Scientist: Our starting design is an antibody Fv against an archaeal 16S rRNA aminocarboxypropyltransferase.

The target sequence is MKGAPYPVILHLSQDDPKKCSARKMARMGKARLITRMEQLPYGSILLDPFSGTALSPADRELFLHRGIVAVDCSWKEAESVFDSFRDRHRMQGRTLPMLLASNPTKFGRWGELSTLEALAAAYFILGERETASDMLSIYTWGVRFLETNIEPLEAYAGCRDSAEVVKVQHEFI

The starting antibody is VH: EVQLVESGGGLVQPGGSLRLSCAASGFTIESSIIHWVRQAPGKGLEWVAYIDAHEGSTDYADSVKGRFTISADTSKNTAYLQMNSLRAEDTAVYYCSRSRSSRYRLMILKYWGQGTLVTVSS VL: DIQMTQSPSSLSASVGDRVTITCRASQAIGNLLAWYQQKPGKAPKLLIYAARFLYSGVPSRFSGSGSGTDFTLTISSLQPEDFATYYCQSLDKYITFGQGTKVEIK

Predicted structure:
């Protein structure tokens, strides 16, 4: 953990706090939770499902210098939320490649990752496998996420850039 | 190179039967989900059935349930659609298509054959 | 069961035009949607999967967007080879196609 930046979660969700993976990550010391846009780090990687650029190992230098942000919000408001603050904070949007969800609500669905799963996948692809595993350990279903996705995650982590991640993704769909 | 070749189409009377074949090359069907998708003249695409040749699981559209049976012969690398009790509304070009067989179960139809025409007419 | 409704059913456009086609799912499917192109007498061809990823060999003028129930296919500058019928498909375990959108040359 000492060499990698701490993940930041902008928590905008009104969901049940006991079932929120973002709040549990913060409680267990795995992430920093923020609730106001003024707290966003400038120039950081933003996990943005609407971005045209897939996250790849080429982002490692940016990740190490600027960190990574996930946004925990409802799907209904997600696109407008991402547009509203990405430009103000000069954030670098990145989409995760296709992975299977293991969280109980979306088990077995492609791309419907919890905040925990999204950050763990990002850390794995960026070369922080131990940190990713450590994050996932806070839930029993979190450990299954790596088991289910280990083949595509290793393939994505071995890519040079975003274009190669997308090309490799075609092998798993 | 991945190829799918349909055969066995033709003219058949209502109430008749026909068996379609989908011969695969460039991959083994044992690692695949094979689909049949049909298209009536001037109409859109309609999924008909699939078989996961690895697990042996199948599913059918409601419009063909009980009348059509999908099967696979991995030794011949070929899937089949047995069509019984044919009706005029079954008239269509029948395509076979492939998606990946895995625990990922994402039904993306990446590879398609060129289709075989089935005409059900008196 | 999931119903997929495309709009419009047909459109006429000129080379260079920006074309937008929509697809609505009867229930939320996240981003689990694919787009296909079909030319007369030919099998369909995969264009886009998971709502926004271009498949191998698909020109960058094609793009997809949307999530939940509402999805869009956009062709930024229509080319002569793009005149075809376009279908959306749910990627959920229930394989359902939209009824198709025919793009015709003006």
């Amino acid at each position: 953990m000492k060499g990698a930046p701490y993940p930041v979660i902008l928590h905008l969700s009104q969901d049940d706090p006991k079932k929120c993976s973002a709040r549990k990550m913060a409680r267990m010391g795995k992430a920093r939770l923020i609730t106001r846009m003024e707290q966003l780090p400038y120039g950081s990687i933003l996990l943005d499902p609407f971005s045209g650029t897939a996250l790849s190992p080429a982002d490692r230098e940016l990740f190490l210098h600027r960190g990574i942000v996930a946004v925990d919000c409802s799907w209904k408001e997600a696109e407008s939320v991402f547009d509203s603050f990405r430009d103000r904070h000069r954030m670098q949007g990145r989409t995760l490649p296709m992975l299977l969800a293991s969280n109980p609500t979306k088990f077995g669905r492609w791309g419907e990752l919890s905040t925990l799963e999204a950050l763990a996948a990002a850390y794995f692809i960026l070369g922080e496998r131990e940190t990713a595993s450590d994050m996932l350990s806070i839930y029993t279903w979190g450990v299954r996420f790596l088991e289910t996705n280990i083949e595509p995650l290793e393939a994505y982590a071995g890519c040079r850039d975003s274009a190669e991640v997308v090309k490799v993704q075609h092998e798993f769909i | 190179e991945v190829q799918l070749v349909e055969s066995g189409g033709g003219l058949v009377q209502p109430g008749g039967s026909l068996r379609l074949s989908c011969a695969a090359s460039g991959f083994t069907i044992e690692s695949s989900i094979i689909h049949w998708v049909r298209q009536a003249p001037g109409k859109g695409l309609e999924w008909v059935a699939y078989i996961d040749a690895h697990e042996g699981s199948t599913d059918y559209a409601d419009s063909v349930k009980g009348r059509f049976t999908i099967s696979a012969d991995t030794s011949k690398n070929t899937a089949y659609l047995q069509m019984n009790s044919l009706r005029a509304e079954d008239t269509a070009v029948y395509y076979c298509s492939r998606s990946r067989s895995s625990r990922y179960r994402l039904m993306i139809l990446k590879y398609w054959g060129q289709g075989t025409l089935v005409t059900v007419s008196s | 069961d999931i119903q997929m409704t495309q709009s419009p059913s047909s459109l006429s456009a000129s080379v260079g035009d920006r074309v937008t086609i929509t697809c609505r799912a009867s229930q939320a499917i996240g981003n689990l949607l694919a787009w296909y192109q079909q030319k007369p007498g030919k099998a369909p061809k995969l264009l886009i999967y998971a709502a926004r990823f271009l498949y191998s060999g698909v020109p960058s003028r094609f793009s997809g967007s949307g999530s939940g129930t509402d999805f869009t296919l956009t062709i930024s500058s229509l080319q002569p080879e793009d005149f075809a019928t376009y279908y959306c498909q749910s990627l959920d375990k229930y394989i359902t196609f939209g009824q198709g959108t025919k793009v015709e040359i003006k």

How does it sit?

Colleague: Its CDR-H3 loop lies against the target's L100, W110, P152, F172 and I173, while CDR-L2 and its neighbors cover M98, Q169 and H170. Antibody residues carry HC or LC, for heavy or light chain, and are numbered sequentially along each; unlabelled residues are the target's. All structures and outcomes here are model predictions, so real binding may differ.

Scientist: That is our incumbent, the design to beat. What about LC edits L to P at position 32 and F to M at position 53?

Colleague: LC L32 rests on W110, and LC F53 on M98 and Q169. The calculation disfavors this step and cannot place the variant reliably. Proline may distort the loop, or flexible methionine may replace the ring poorly.

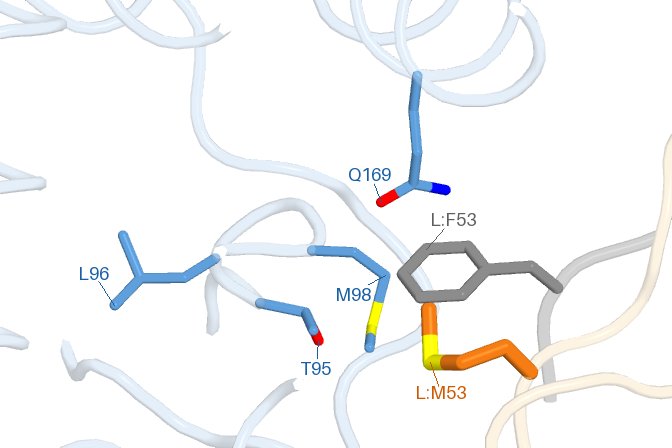
LC F to M at position 53 near target M98 and Q169, with old side chains gray, new ones orange and target residues blue. Throughout, dashed lines are the polar contacts of just the one model drawn; a bond that most other predictions lack is treated as absent in the text.

Scientist: Suppose we take L to G at HC position 106 and L to F at LC position 54?

Colleague: HC L106 leans on W110, and the LC L54 backbone hydrogen-bonds to H170. The pair is disfavored, with no trustworthy pose. Glycine may strip cover from W110 and loosen the loop, though either edit could be responsible.

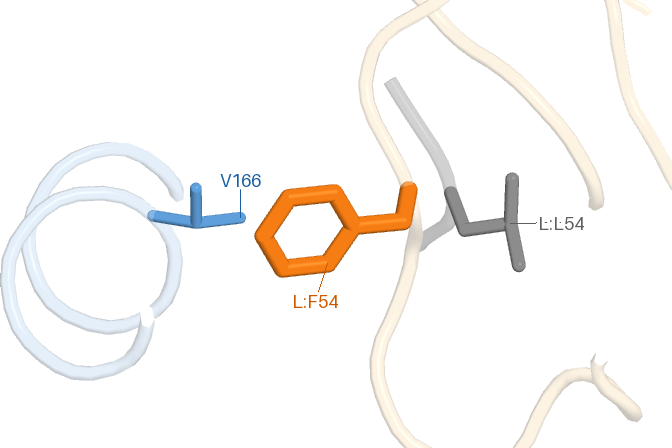
LC L to F at position 54, overlaid on the earlier pose, near target V166.

Scientist: And on HC, R to V at position 103 with Y to F at position 104?

Colleague: Both originals hydrogen-bond to the T148 backbone, and HC Y104 also contacts L100, W110 and P152. The calculation is indifferent, so the incumbent stays. HC V103 only grazes L100, while HC F104 keeps the ring's contacts and its backbone bond to W110. The hydrogen bonds to T148 seem dispensable.

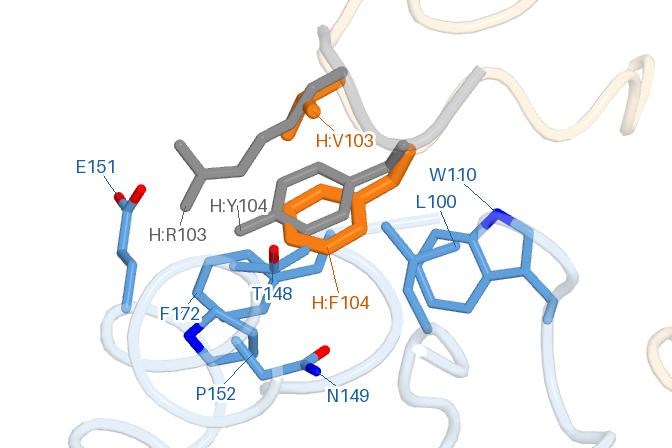
HC R to V at position 103 and Y to F at position 104, with target L100, W110, T148 and P152.

Scientist: What if Y to F at HC position 104 comes with L to D at LC position 32, the leucine against W110?

Colleague: This is favored by the calculation and becomes the incumbent. HC F104 now nestles among M98, L99, L100, W110 and F172, and LC D32 hydrogen-bonds to W110. LC N31 and LC A50 also reach W110, though LC D92 loses its salt bridge to R109. Since the phenylalanine brought no gain with its earlier partner, the aspartate or the combination probably matters.

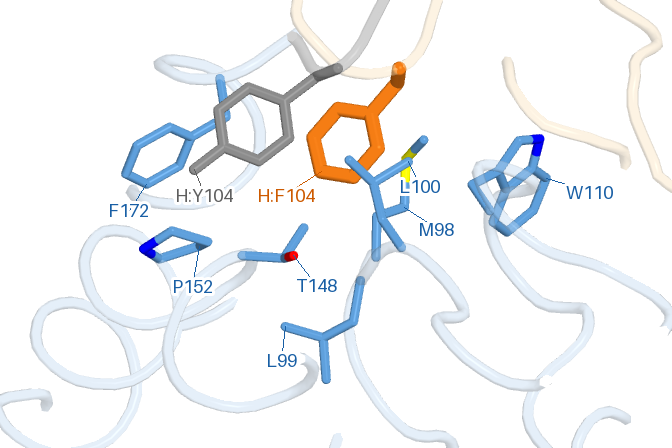
HC Y to F at position 104, among target M98, L99, L100, W110 and F172.

Scientist: Consider S to M at HC position 102, plus LC edits N to L at position 31, D to L at position 32 and R to I at position 52.

Colleague: HC S102 touches I173, LC N31 and LC D32 engage W110, and LC R52 bonds to the P49 backbone. The calculation strongly disfavors the set, and the pose becomes uncertain. These nonpolar side chains cannot hydrogen-bond, which plausibly hurts along this edge.

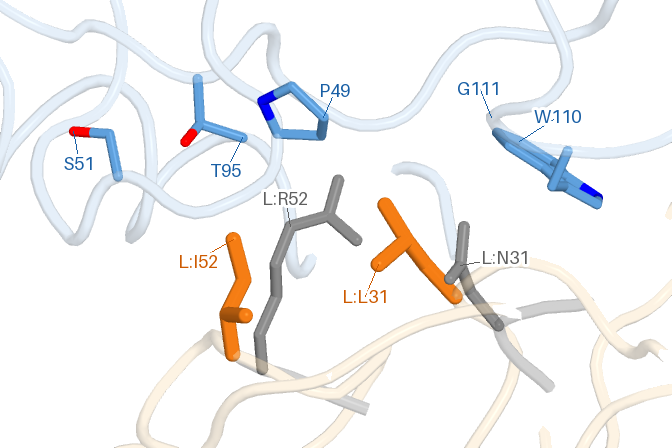
LC N to L at position 31 and R to I at position 52, near target P49 and W110.

Scientist: How about just N to K at LC position 31, where asparagine lies against W110?

Colleague: The calculation favors it, and it is carried forward. LC K31 lies against W110 too, so the contacts don't explain the gain. Lysine's longer chain and positive charge may suit the aromatic ring.

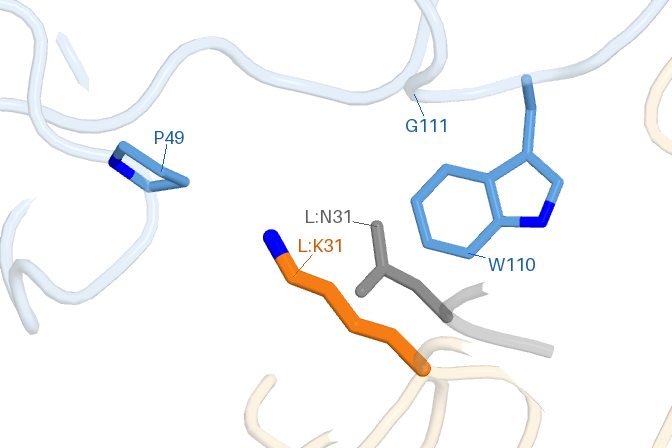
LC N to K at position 31, beside target W110.

Scientist: What happens on HC with R to K at position 100 and I to V at position 108?

Colleague: HC R100 bonds to the E171 backbone and lies along E171, F172 and I173; HC I108 touches I173. Favored by the calculation, the pair joins the incumbent. Both replacements still touch I173, the E171 bond survives, and LC S56 gains a hydrogen bond to H170. Smaller side chains may let the target's tail settle better.

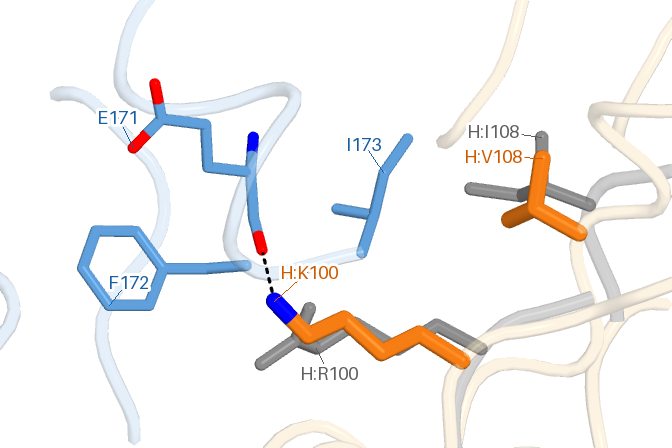
HC R to K at position 100 and I to V at position 108, with target E171, F172 and I173.

Scientist: Take V to L at HC position 108, with LC edits Y to F at position 49, F to M at position 53 and Y to N at position 55.

Colleague: HC V108 meets I173. LC Y49 hydrogen-bonds to Q169 and H170, LC F53 touches M98, W110 and Q169, and LC Y55 rests on H170. This step is heavily disfavored, leaving no dependable placement. Losing a hydroxyl and aromatic cover around the target's last helix may be too much at once.

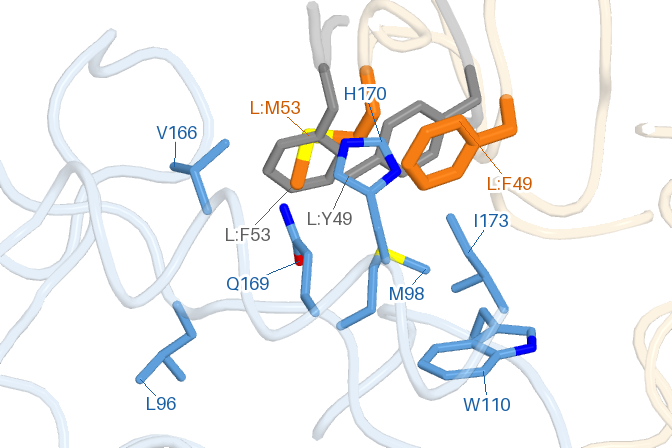
LC Y to F at position 49 and F to M at position 53, near target M98, Q169 and H170.

Scientist: And V to A at HC position 108, with LC edits Y to S at position 49 and Y to F at position 55?

Colleague: Those originals together cradle H170 and I173. The calculation disfavors this by a wide margin and finds no convincing pose. Alanine and serine probably leave gaps, although no single edit can be blamed.

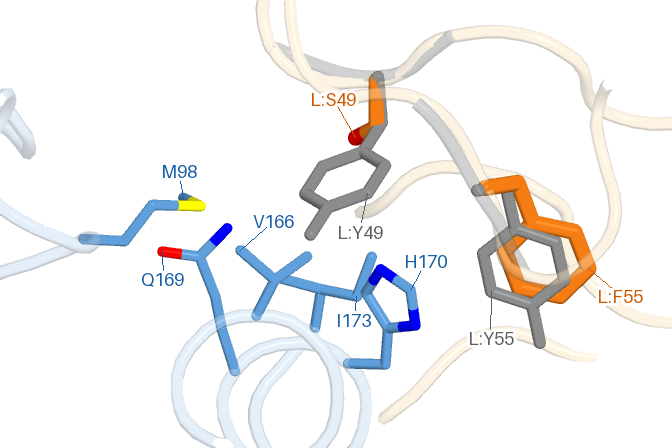
LC Y to S at position 49 and Y to F at position 55, overlaid on the earlier pose, near target H170 and I173.

Scientist: What about HC edits I to M at position 34 and R to I at position 103, with F to I at LC position 53?

Colleague: HC I34 has no stable contact. HC R103 touches L100 and P152, bonds to T148 and forms a salt bridge with E151; LC F53 spans M98, W110 and Q169. The calculation favors the trio, giving a new incumbent. HC I103 retains only L100 and P152, LC I53 only M98, and HC M34 stays clear. Several hydrogen bonds disappear, so compact nonpolar packing may matter more here.

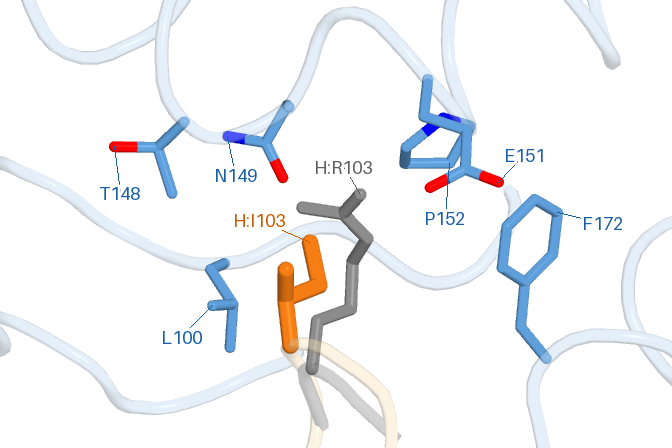
HC R to I at position 103, near target L100, E151 and P152.

Scientist: Say HC takes K to E at position 100 and F to Y at position 104, while LC takes D to G at position 32 and L to Y at position 54.

Colleague: HC K100 lies on F172 and I173, HC F104 fills its hydrophobic pocket, LC D32 bonds to W110, and LC L54 brushes H170. The set is sharply disfavored, with its placement unresolved. Glutamate may be repelled by the target's acidic tail, and glycine forfeits the aspartate's bond.

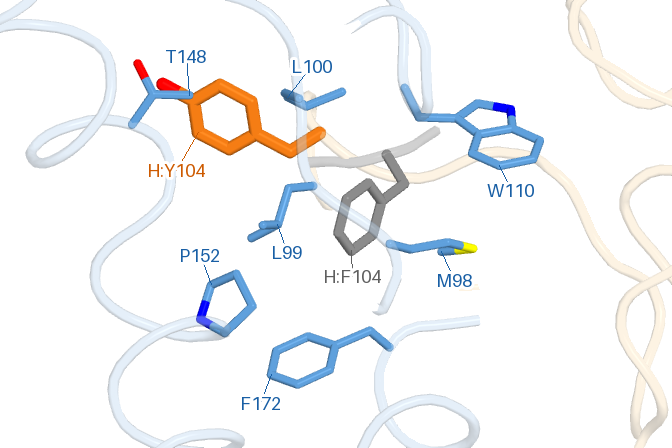
HC F to Y at position 104, overlaid on the earlier pose, among target M98, L100, W110 and F172.

Scientist: How do S to N at HC position 102 and Y to P at LC position 49 fare?

Colleague: HC S102 bonds to the F172 backbone; LC Y49 touches M98, H170 and I173 and bonds to H170. The calculation disfavors them. HC N102 preserves its bond, but LC P49 reaches only I173, from which HC K100 and HC K110 withdraw. Losing the tyrosine seems the likelier cause.

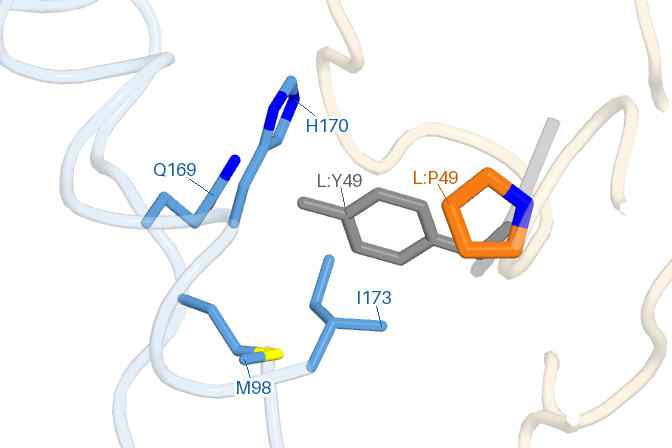
LC Y to P at position 49, near target M98, H170 and I173.

Scientist: What of HC edits I to V at position 103 and V to L at position 108, with LC edits A to K at position 50 and R to P at position 52?

Colleague: In that order, the originals contact L100 and P152; I173; W110; and the backbones of P49 and F50. The result is strongly disfavored, and no reliable pose emerges. Lysine might crowd W110, or proline might bend CDR-L2.

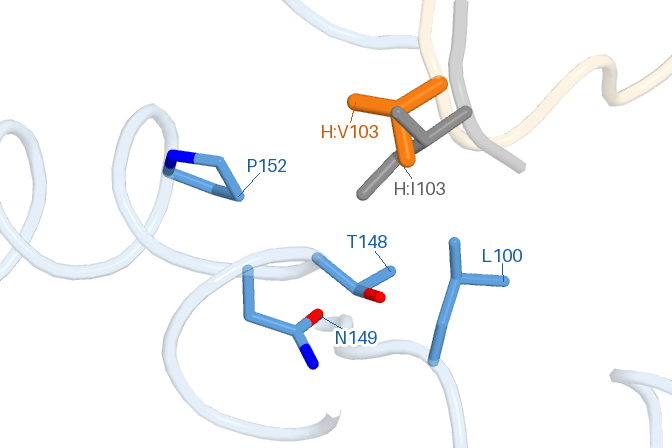
HC I to V at position 103, near target L100 and P152.

Scientist: And on HC, F to S at position 104 with K to R at position 110?

Colleague: HC F104 occupies the pocket, and HC K110 bonds to the H170 and I173 backbones. The calculation weighs heavily against this step. HC S104 hardly reaches the pocket walls, and LC K31 and LC D32 lose W110. HC R110 gains a salt bridge to E171, which apparently cannot offset the missing ring.

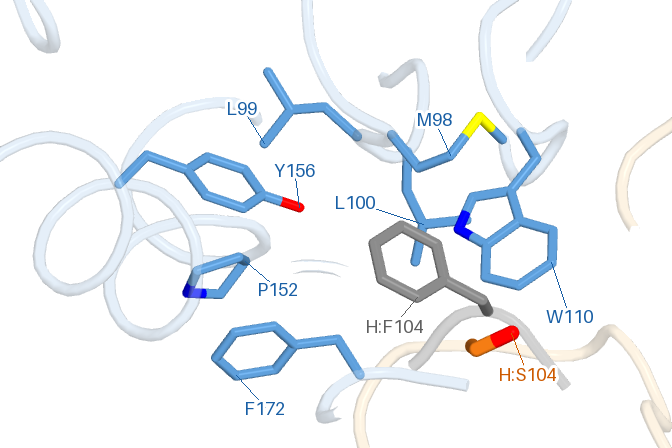
HC F to S at position 104, among target L100, W110 and F172.

Scientist: Consider HC edits E to S at position 30 and R to K at position 105, with LC edits G to S at position 30 and I to V at position 95.

Colleague: None of the originals touches the target consistently. The calculation favors the group, and the incumbent takes it all. Only LC S30 makes a contact, a hydrogen bond to R109, while HC K110 loses its bond to I173. The new bond may help, but so might indirect effects.

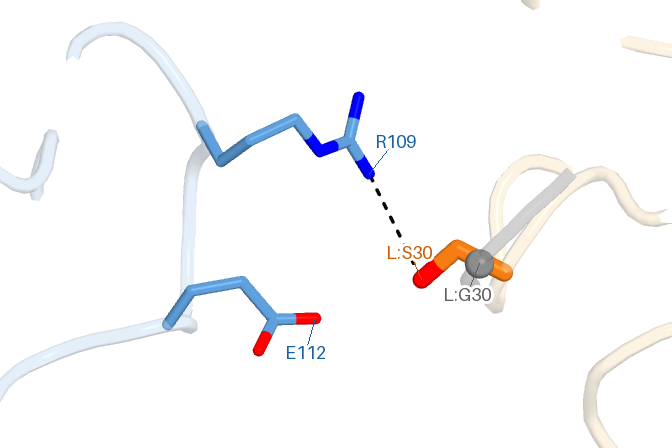
LC G to S at position 30, near target R109 and E112.

Scientist: What about I to V at HC position 29 and D to G at LC position 92?

Colleague: Neither original has a lasting contact in the incumbent. The calculation rates the variant about level, so it isn't kept. The replacements also stay clear, yet LC S30 loses its bond to R109 and LC D32 its salt bridge there, suggesting those contacts are not essential.

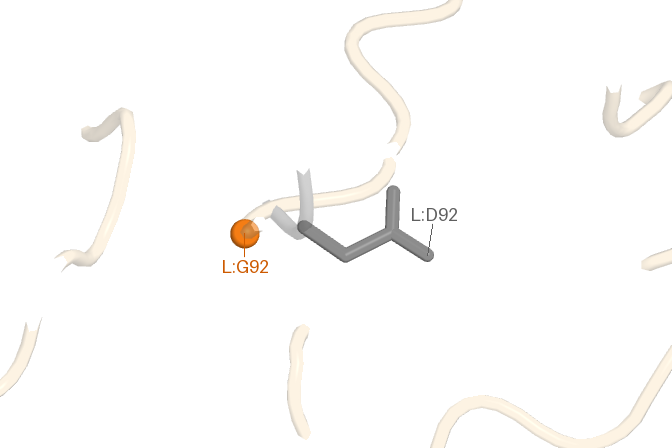
LC D to G at position 92, with no target residue close enough to draw.

Scientist: Which design comes out best overall?

Colleague: The incumbent that gained LC S30. The calculation favors it greatly over the start, with a confidently predicted interface.

Its sequence is VH: EVQLVESGGGLVQPGGSLRLSCAASGFTISSSIMHWVRQAPGKGLEWVAYIDAHEGSTDYADSVKGRFTISADTSKNTAYLQMNSLRAEDTAVYYCSRSKSSIFKLMVLKYWGQGTLVTVSS VL: DIQMTQSPSSLSASVGDRVTITCRASQAISKDLAWYQQKPGKAPKLLIYAARILYSGVPSRFSGSGSGTDFTLTISSLQPEDFATYYCQSLDKYVTFGQGTKVEIK

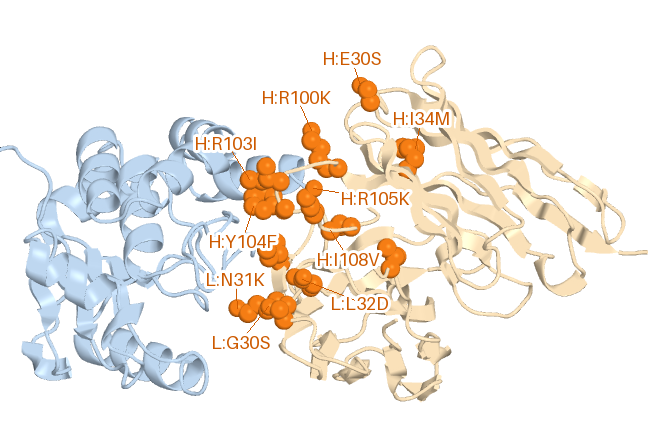
The final complex, with the target pale blue, the antibody pale orange and side chains that differ from the start as orange spheres.

Scientist: So what does this target want from a binder?

Colleague: The predictions favor a hydrophobic center: phenylalanine at HC position 104 among M98, L99, L100, W110 and F172, supported by HC I103, HC L106 and LC I53. Beside W110 they favor LC K31, the hydrogen-bonding LC D32 and the small LC A50. The tail from Q169 to I173 suits the aromatic LC Y49 and LC Y55, a compact HC V108, and backbone hydrogen bonds from HC K100, HC S102 and HC K110.

They disfavor designs that remove the central ring, replace LC Y49, put proline into the LC contact surface or make its polar edge greasy. Most edits come in groups, so these are patterns, with only LC K31 isolated as a gain on its own.